Target, a DUF2399 domain-containing protein from Actinomycetes: MRARADLGLVTHVTVQEWRAAAERPWAVAGQDVFACENPQVLQAAARAGTSTPLLCTSGNPATVALYALDRLIADGVTVRYHGDFDVAGIRMAKRLFDRGVRPWRYSAGDYLDAVVSARLPLGGPVPDTPWSPGLAEAMREHQVAVHEEAVLALLLDDLNR

Starting minibinder: MRRRIPLKDKKGDDYAYIDDIIPLDSGRVILKFLHIKYLGPKPDPNNPEEKGSITFLVDPEMVPNLIAMMIDVFEDLGFEVVKNQ

Co-folded model of the target and the binder:
Amino acid sequence: MRARADLGLVTHVTVQEWRAAAERPWAVAGQDVFACENPQVLQAAARAGTSTPLLCTSGNPATVALYALDRLIADGVTVRYHGDFDVAGIRMAKRLFDRGVRPWRYSAGDYLDAVVSARLPLGGPVPDTPWSPGLAEAMREHQVAVHEEAVLALLLDDLNR
Amino acid sequence: MRRRIPLKDKKGDDYAYIDDIIPLDSGRVILKFLHIKYLGPKPDPNNPEEKGSITFLVDPEMVPNLIAMMIDVFEDLGFEVVKNQ
Repeated sequence: MRARADLGLVTHVTVQEWRAAAERPWAVAGQDVFACENPQVLQAAARAGTSTPLLCTSGNPATVALYALDRLIADGVTVRYHGDFDVAGIRMAKRLFDRGVRPWRYSAGDYLDAVVSARLPLGGPVPDTPWSPGLAEAMREHQVAVHEEAVLALLLDDLNR
Repeated sequence: MRRRIPLKDKKGDDYAYIDDIIPLDSGRVILKFLHIKYLGPKPDPNNPEEKGSITFLVDPEMVPNLIAMMIDVFEDLGFEVVKNQ
């Protein structure tokens, strides 16, 4: 274990050495890669030993995250993203979906299934949700936010496929 | 701080880091990339040191492949900064 980690972590490894060690792409055309906003989802997936590729944007997607996602999409990878069902989450998701990222359990039906047991107040006006037109309407009607943690078990089931 | 591996631009300045590499008991690896040079015309005043990050859960045999992909991503970011100066 340490020898493999040391090979990949040695501070004097050059860009050329990294590229030479990369025998194949990390993700290829036709493959699914999953994306989450909350680091707790990534940490739970790690503890559960899930097998599916997962990345985490850690809040509002930074430029590095957008470029990485653009690269994956250009390579023909399907990226599937779940975020919080709240105003900030909808805005972040829309930015990603406008770039070609696909929803992951992020439809009106997914919200309605989860909202039954949720009690978090929704903190402002919900933008339109073109990927699932009923979603914004459902959120405006119920006035309840649903965070990724509340649906964690479902997300983990998908990652275990 | 000691776990950061710098990636350098043509001038030798750090513009990104491999920030954290955490092997897990499951055999998977958590791998974080941190980009510190702002690419846009307006830097984020609330996070002047860190321009952004992305974190991956990855099989250990694929770590070099992911690092190679992210080096390409960072070069695209660096190329755009140089081009826009």

The binder's third strand pairs with target Leu54 and Cys56, while its helix lies across target Trp18, Trp26 and Val64 to Leu72, near Arg19 and Arg71. Every structure and change in binding here is computed, not measured. Each mutant is compared with the parent sequence, the best design so far. Mutated residues belong to the binder, and their contact partners to the target.

## Mutant 1

T55A, M62L and M70P replace residues touching target Leu42 and Cys56, Arg24 and Trp26, and Ala68, respectively. If they are introduced, the predicted verdict for binding is severe impairment. No reliable pose emerges, perhaps because proline disrupts the helix.

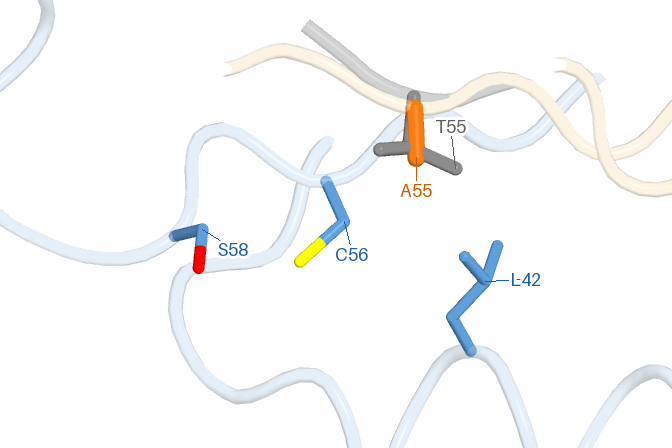
T55A beside target Leu42, Cys56 and Ser58, with the old side chain gray, the new one orange and target residues blue. In every panel, a dashed line is a polar contact in that particular model; the discussion ignores those that don't recur across predictions.

## Mutant 2

G52I, L57V and L77Y alter a glycine grazing target Ala62 and Val64, a leucine on Ala45 and Ala46, and another on Val64 and Tyr67. Swapping them in leaves an about equally good binder in the model. Val57 keeps the backbone pairing and Tyr77 stays on target Tyr67, which may explain the tolerance.

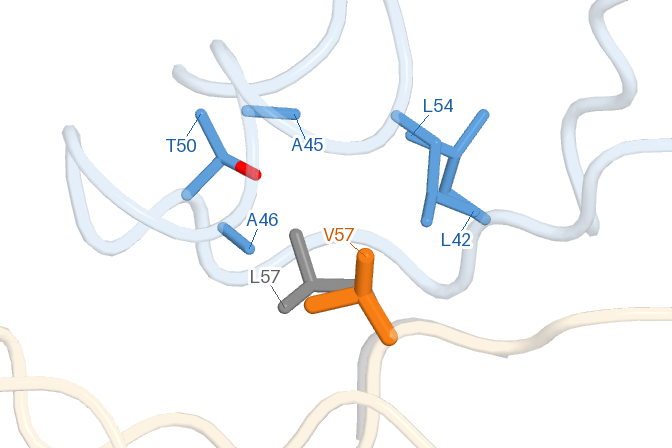
L57V near target Leu42, Ala45, Ala46 and Leu54.

## Mutant 3

F56W, P60W and N65L come next. Phe56 rests on target Trp26 and Leu55, Pro60 has no steady partner, and Asn65 hydrogen-bonds to the Arg24 backbone. My prediction is that binding is essentially unchanged. Trp56 keeps both partners, and Leu65 packs against target Pro25 and Trp26, possibly offsetting the lost bond.

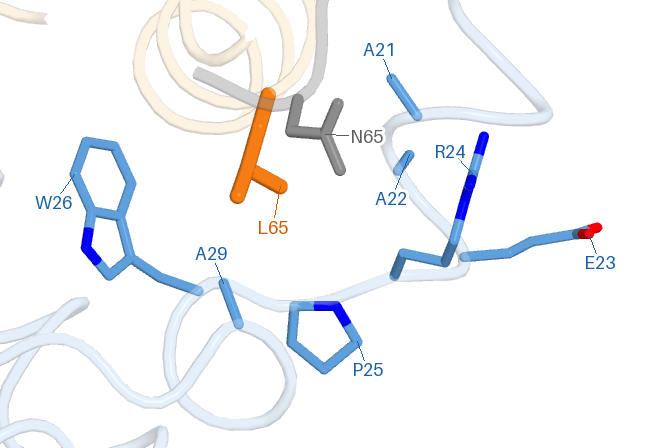
N65L near target Ala22, Arg24, Pro25 and Trp26.

## Mutant 4

I54E, E61L and L66D replace an isoleucine on target Leu55 and Ala65, a free glutamate, and a leucine on Trp26. Together, their predicted verdict is severe impairment. The model finds no dependable pose, probably because two charges land on nonpolar surface, where shedding water is costly.

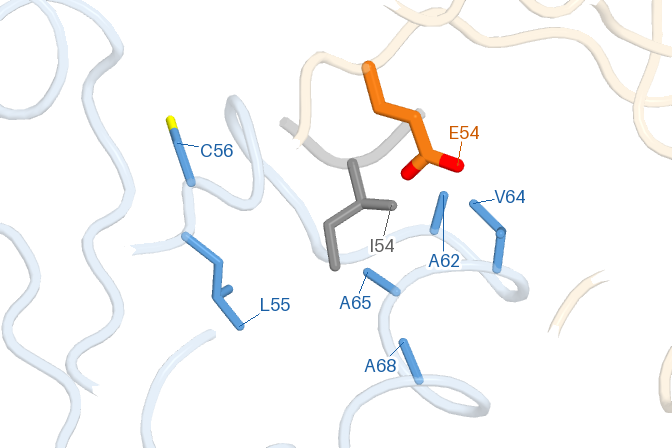
I54E laid onto the earlier pose, near target Leu55 and Ala65.

## Mutant 5

H35S and L77V shrink two residues touching target Val64, and E61Q neutralizes the free glutamate. The swap is expected to leave an about equally good binder. Ser35 still reaches target Val64 and Val77 meets Thr63 and Tyr67, so smaller side chains seem sufficient.

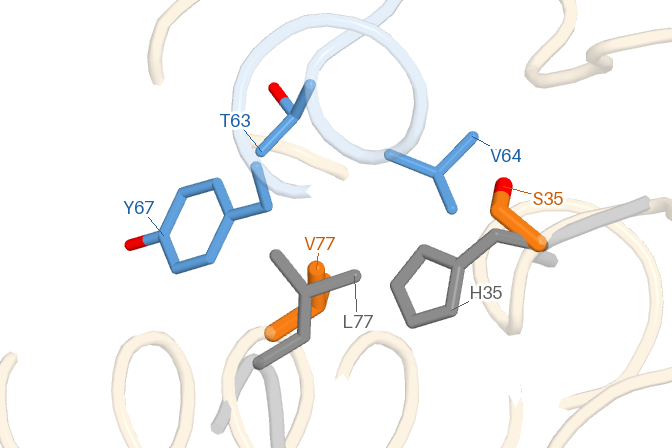
L77V and H35S near target Thr63, Val64 and Tyr67.

## Mutant 6

R3I, I54L and N65D alter an unengaged arginine, the isoleucine on target Leu55 and Ala65, and the asparagine bonded to the Arg24 backbone. I predict that they strengthen binding, and this becomes the parent sequence.

Ile3 brushes target Leu7 and Gly8, Leu54 keeps its position's partners, and Asp65 bonds to the Glu23 backbone. A closer fit along that target loop may help, but no mutation is tested alone.

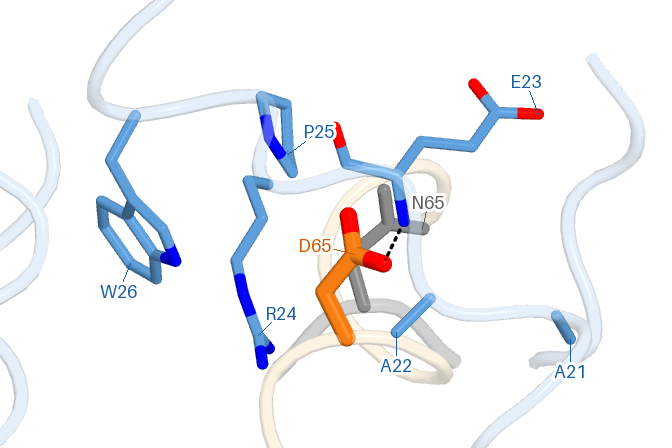
N65D beside target Ala22, Glu23, Arg24 and Pro25.

## Mutant 7

I3V trims the residue brushing target Leu7, while L54Y and F56S replace two that pack against Leu55. The computed verdict for binding is severe impairment. Tyr54 reaches more of the target, including Val64 and Ala68, but Ser56 makes only glancing contact. Losing the phenyl ring plausibly leaves a nonpolar gap.

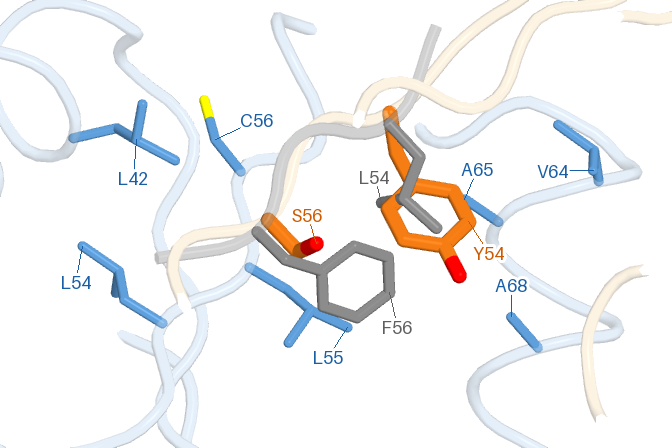
L54Y and F56S near target Leu55, Val64, Ala65 and Ala68.

## Mutant 8

D65E, D72E and F74L change the aspartate at target Glu23, the one bridging Arg19 and Arg71, and a ring on Val64. Swapping them in gives a weaker binder in the model. Glu65 gains a salt bridge to target Arg24, but Glu72 loses Arg19 and Leu74 has no steady contact. Those losses may outweigh the gain.

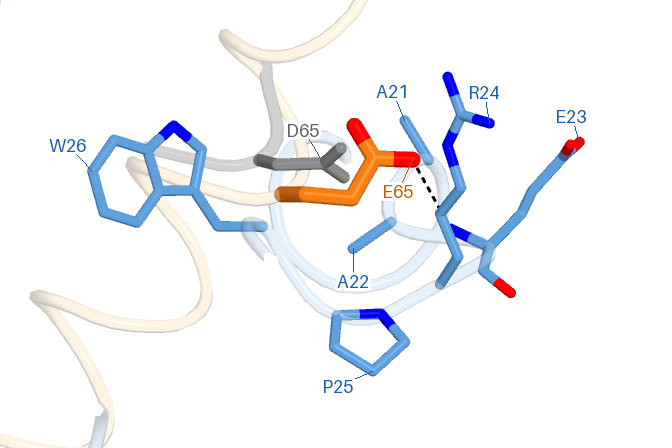
D65E near target Ala22, Arg24, Pro25 and Trp26.

## Mutant 9

D9N, I67M and A68E affect a free loop residue, an isoleucine on target Trp18, and an alanine against Arg19. I expect binding to stay about the same. Met67 preserves the tryptophan contact, and Glu68 only grazes target Trp18, forming no salt bridge that might add strength.

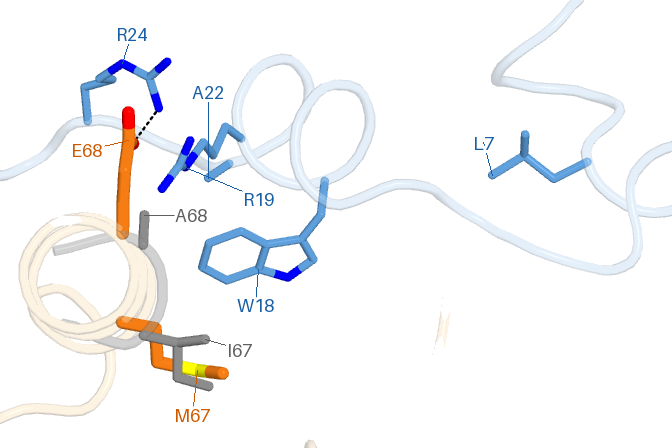
A68E and I67M near target Trp18 and Arg19.

## Mutant 10

I18M, R28P and D65F replace an unengaged isoleucine, an arginine bonded to the backbone of target Thr50 and Thr52, and the aspartate at Glu23. The predicted verdict is no appreciable change. Pro28 settles on target Gly49 and Phe65 on Ala22 and Arg24, so packing may compensate for the missing hydrogen bonds.

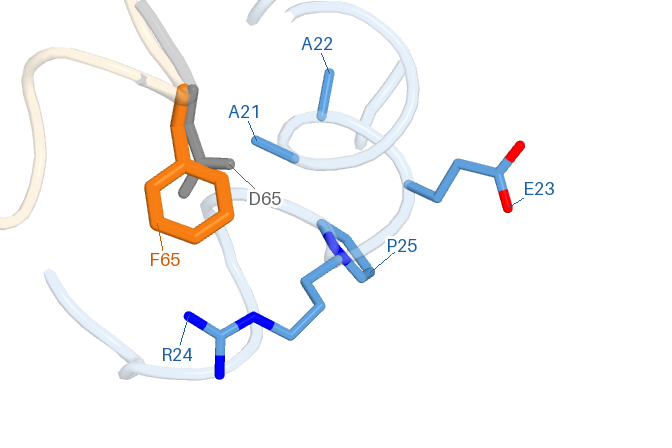
D65F near target Ala22, Glu23 and Arg24.

## Mutant 11

M70F, I71A and D72F alter helix residues touching target Ala68, Val15, and Arg19 and Arg71, respectively. This swap leaves a weaker predicted binder. Phe70 adds target Val64, Ala71 moves to Trp18, and Phe72 lies on Ala22 and Arg71. Giving up the aspartate's salt bridges is a likely cost.

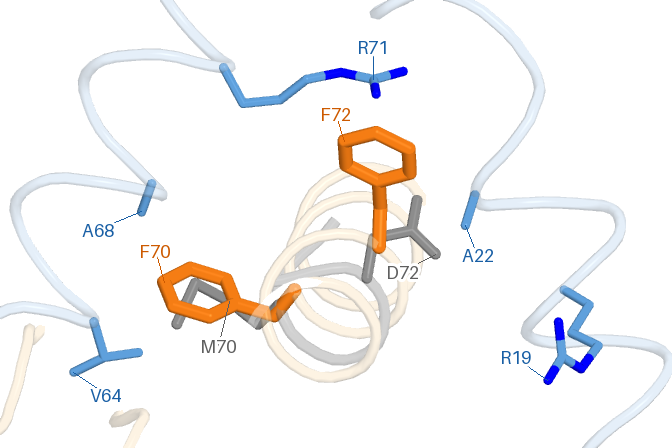
D72F and M70F near target Arg19, Val64, Ala68 and Arg71.

## Mutant 12

I5V and E61T change residues without steady contacts, and L54F enlarges the leucine on target Leu55 and Ala65. My prediction is that they weaken binding. Phe54 adds target Thr57 and Ala68, so lost contacts are not the explanation. A rigid ring may fit this spot poorly.

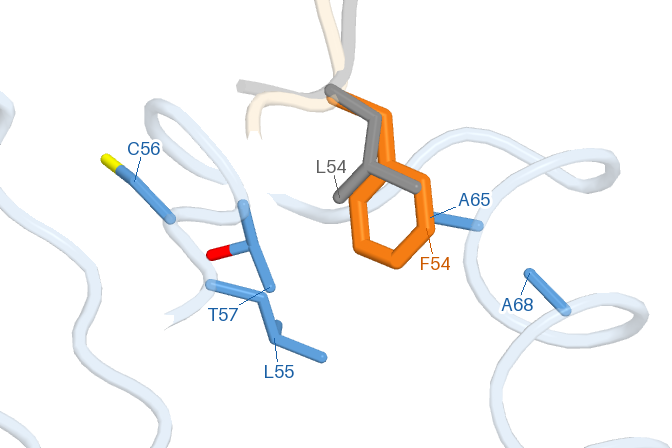
L54F near target Leu55, Thr57, Ala65 and Ala68.

## Mutant 13

M62A, I67M and L77I replace residues on target Trp26 and Pro53, on Trp18, and on Thr63, Val64 and Tyr67. The modelled verdict is little or no change. Met67 and Ile77 keep most of their contacts, while Ala62 only skims target Trp26, suggesting that Met62 is dispensable.

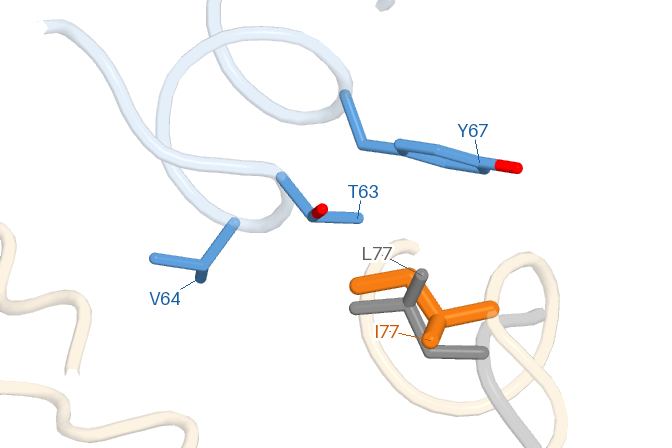
L77I near target Thr63, Val64 and Tyr67.

## Mutant 14

P60S, M69F and L77Y change a proline grazing target Arg4, a methionine on Ala68, Arg71 and Leu72, and the leucine beside Tyr67. Swapping them in leaves a stronger predicted binder, which becomes the parent sequence.

Phe69 keeps the methionine's partners and adds target Trp26, Tyr77 rests on Thr63 and Tyr67, and Ser60 has no steady contact. Binder Pro6 and Leu7 also reach target Val15. Aromatic packing by Phe69 is a plausible contributor, since L77Y appeared in mutant 2 without a gain, though neither is isolated.

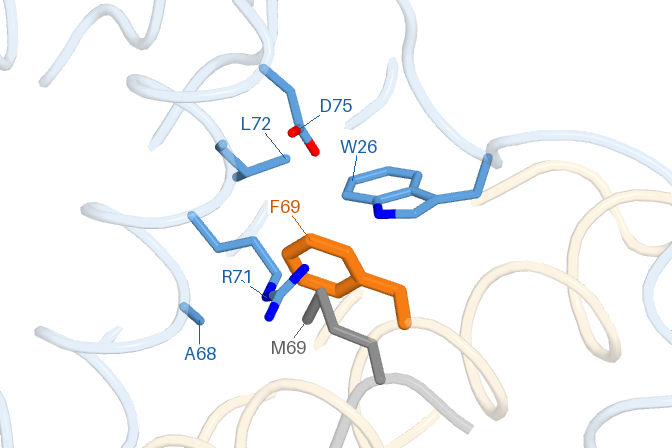
M69F among target Trp26, Ala68, Arg71 and Leu72.

## Mutant 15

V63N, A68L and E75I replace an unengaged valine, the alanine against target Arg19, and a glutamate salt-bridged to that arginine. I predict that they greatly weaken binding. The pose shifts, putting Asn63 at target Gln31, Leu68 on Trp26, and Ile75 on Val15 and Trp18. Added bulk and the lost salt bridge may together displace the helix.

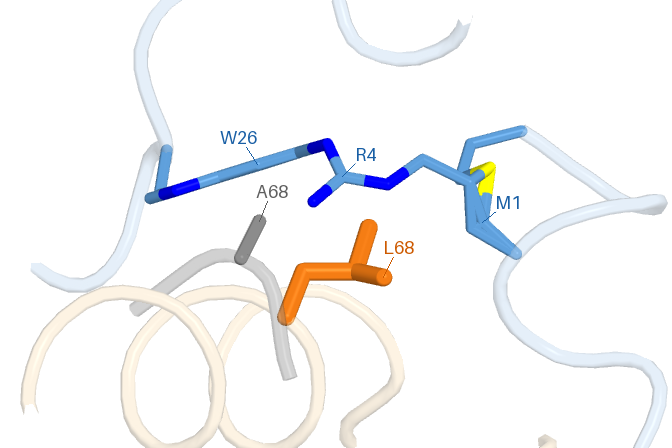
A68L near target Met1, Arg4 and Trp26, with the old binder laid onto the new pose.

## Mutant 16

G52A, A68L and F69L alter the glycine grazing target Ala62, the alanine at Arg19, and the ring between Trp26 and Leu72. The predicted verdict is severe impairment. Leu68 meets target Val15 and Trp18, Leu69 retains only Arg71, and binder Pro6 and Leu7 lose their hold. Lost ring packing could be responsible, as could A68L, which mutant 15 shares.

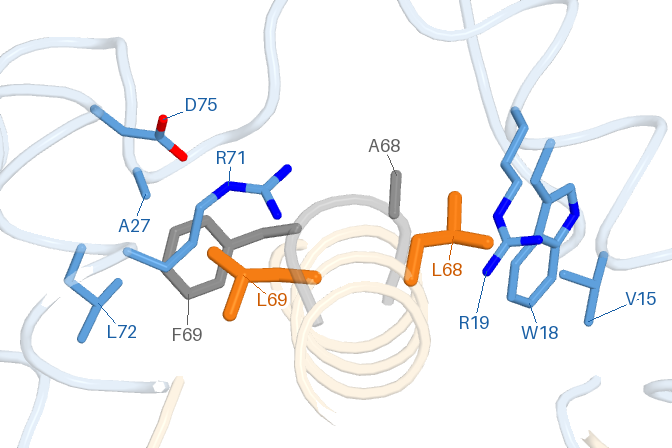
F69L and A68L near target Val15, Trp18, Arg71 and Leu72.

## Mutant 17

M1I, R28I and I71Y replace residues touching target Leu9, Thr50 to Thr52, and Val15 and Trp18. This swap is expected to leave a weaker binder. Ile1 loses contact, Ile28 touches only target Gly49, and Tyr71 gives up Trp18. Mutant 10 tolerated losing Arg28, so the other mutations may matter more.

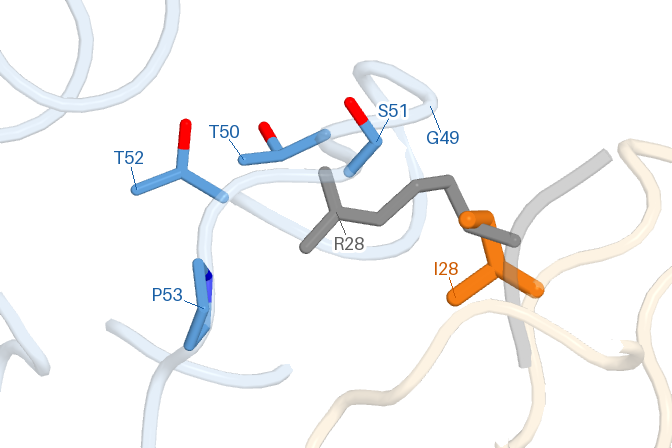
R28I beside target Gly49, Thr50, Ser51 and Thr52.

## The resulting design

Mutant 14 is the best overall, carrying R3I, I54L, P60S, N65D, M69F and L77Y. Its interface is modelled with confidence, and it is predicted to bind far better than the starting design.

Final sequence: MRIRIPLKDKKGDDYAYIDDIIPLDSGRVILKFLHIKYLGPKPDPNNPEEKGSLTFLVDSEMVPDLIAFMIDVFEDYGFEVVKNQ

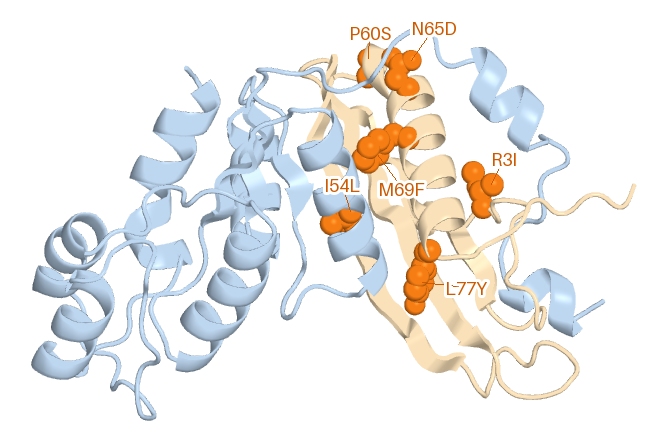
The final complex, with the target pale blue, the binder pale orange and side chains differing from the start as orange spheres.

Because mutations came in groups, the lessons for single positions are inferences. The predictions favor a strand whose backbone at binder positions 55 and 57 pairs with target Cys56 and Leu54, with leucine or isoleucine at 54 and an aromatic ring at 56.

On the binder's helix, they favor nonpolar Leu66 and Phe69 against target Trp26, and Ile71 against Val15 and Trp18. Binder Asp72 and Glu75 supply the negative charge that suits target Arg19. Positions 62, 65 and 77 accept more variety, though the best design has aspartate at 65 and tyrosine at 77.

The predictions argue against proline in mid-helix, charges at binder 54 or 66, rings at 54, serine at 56, leucine at 68 or 69, and giving up the salt bridges to target Arg19.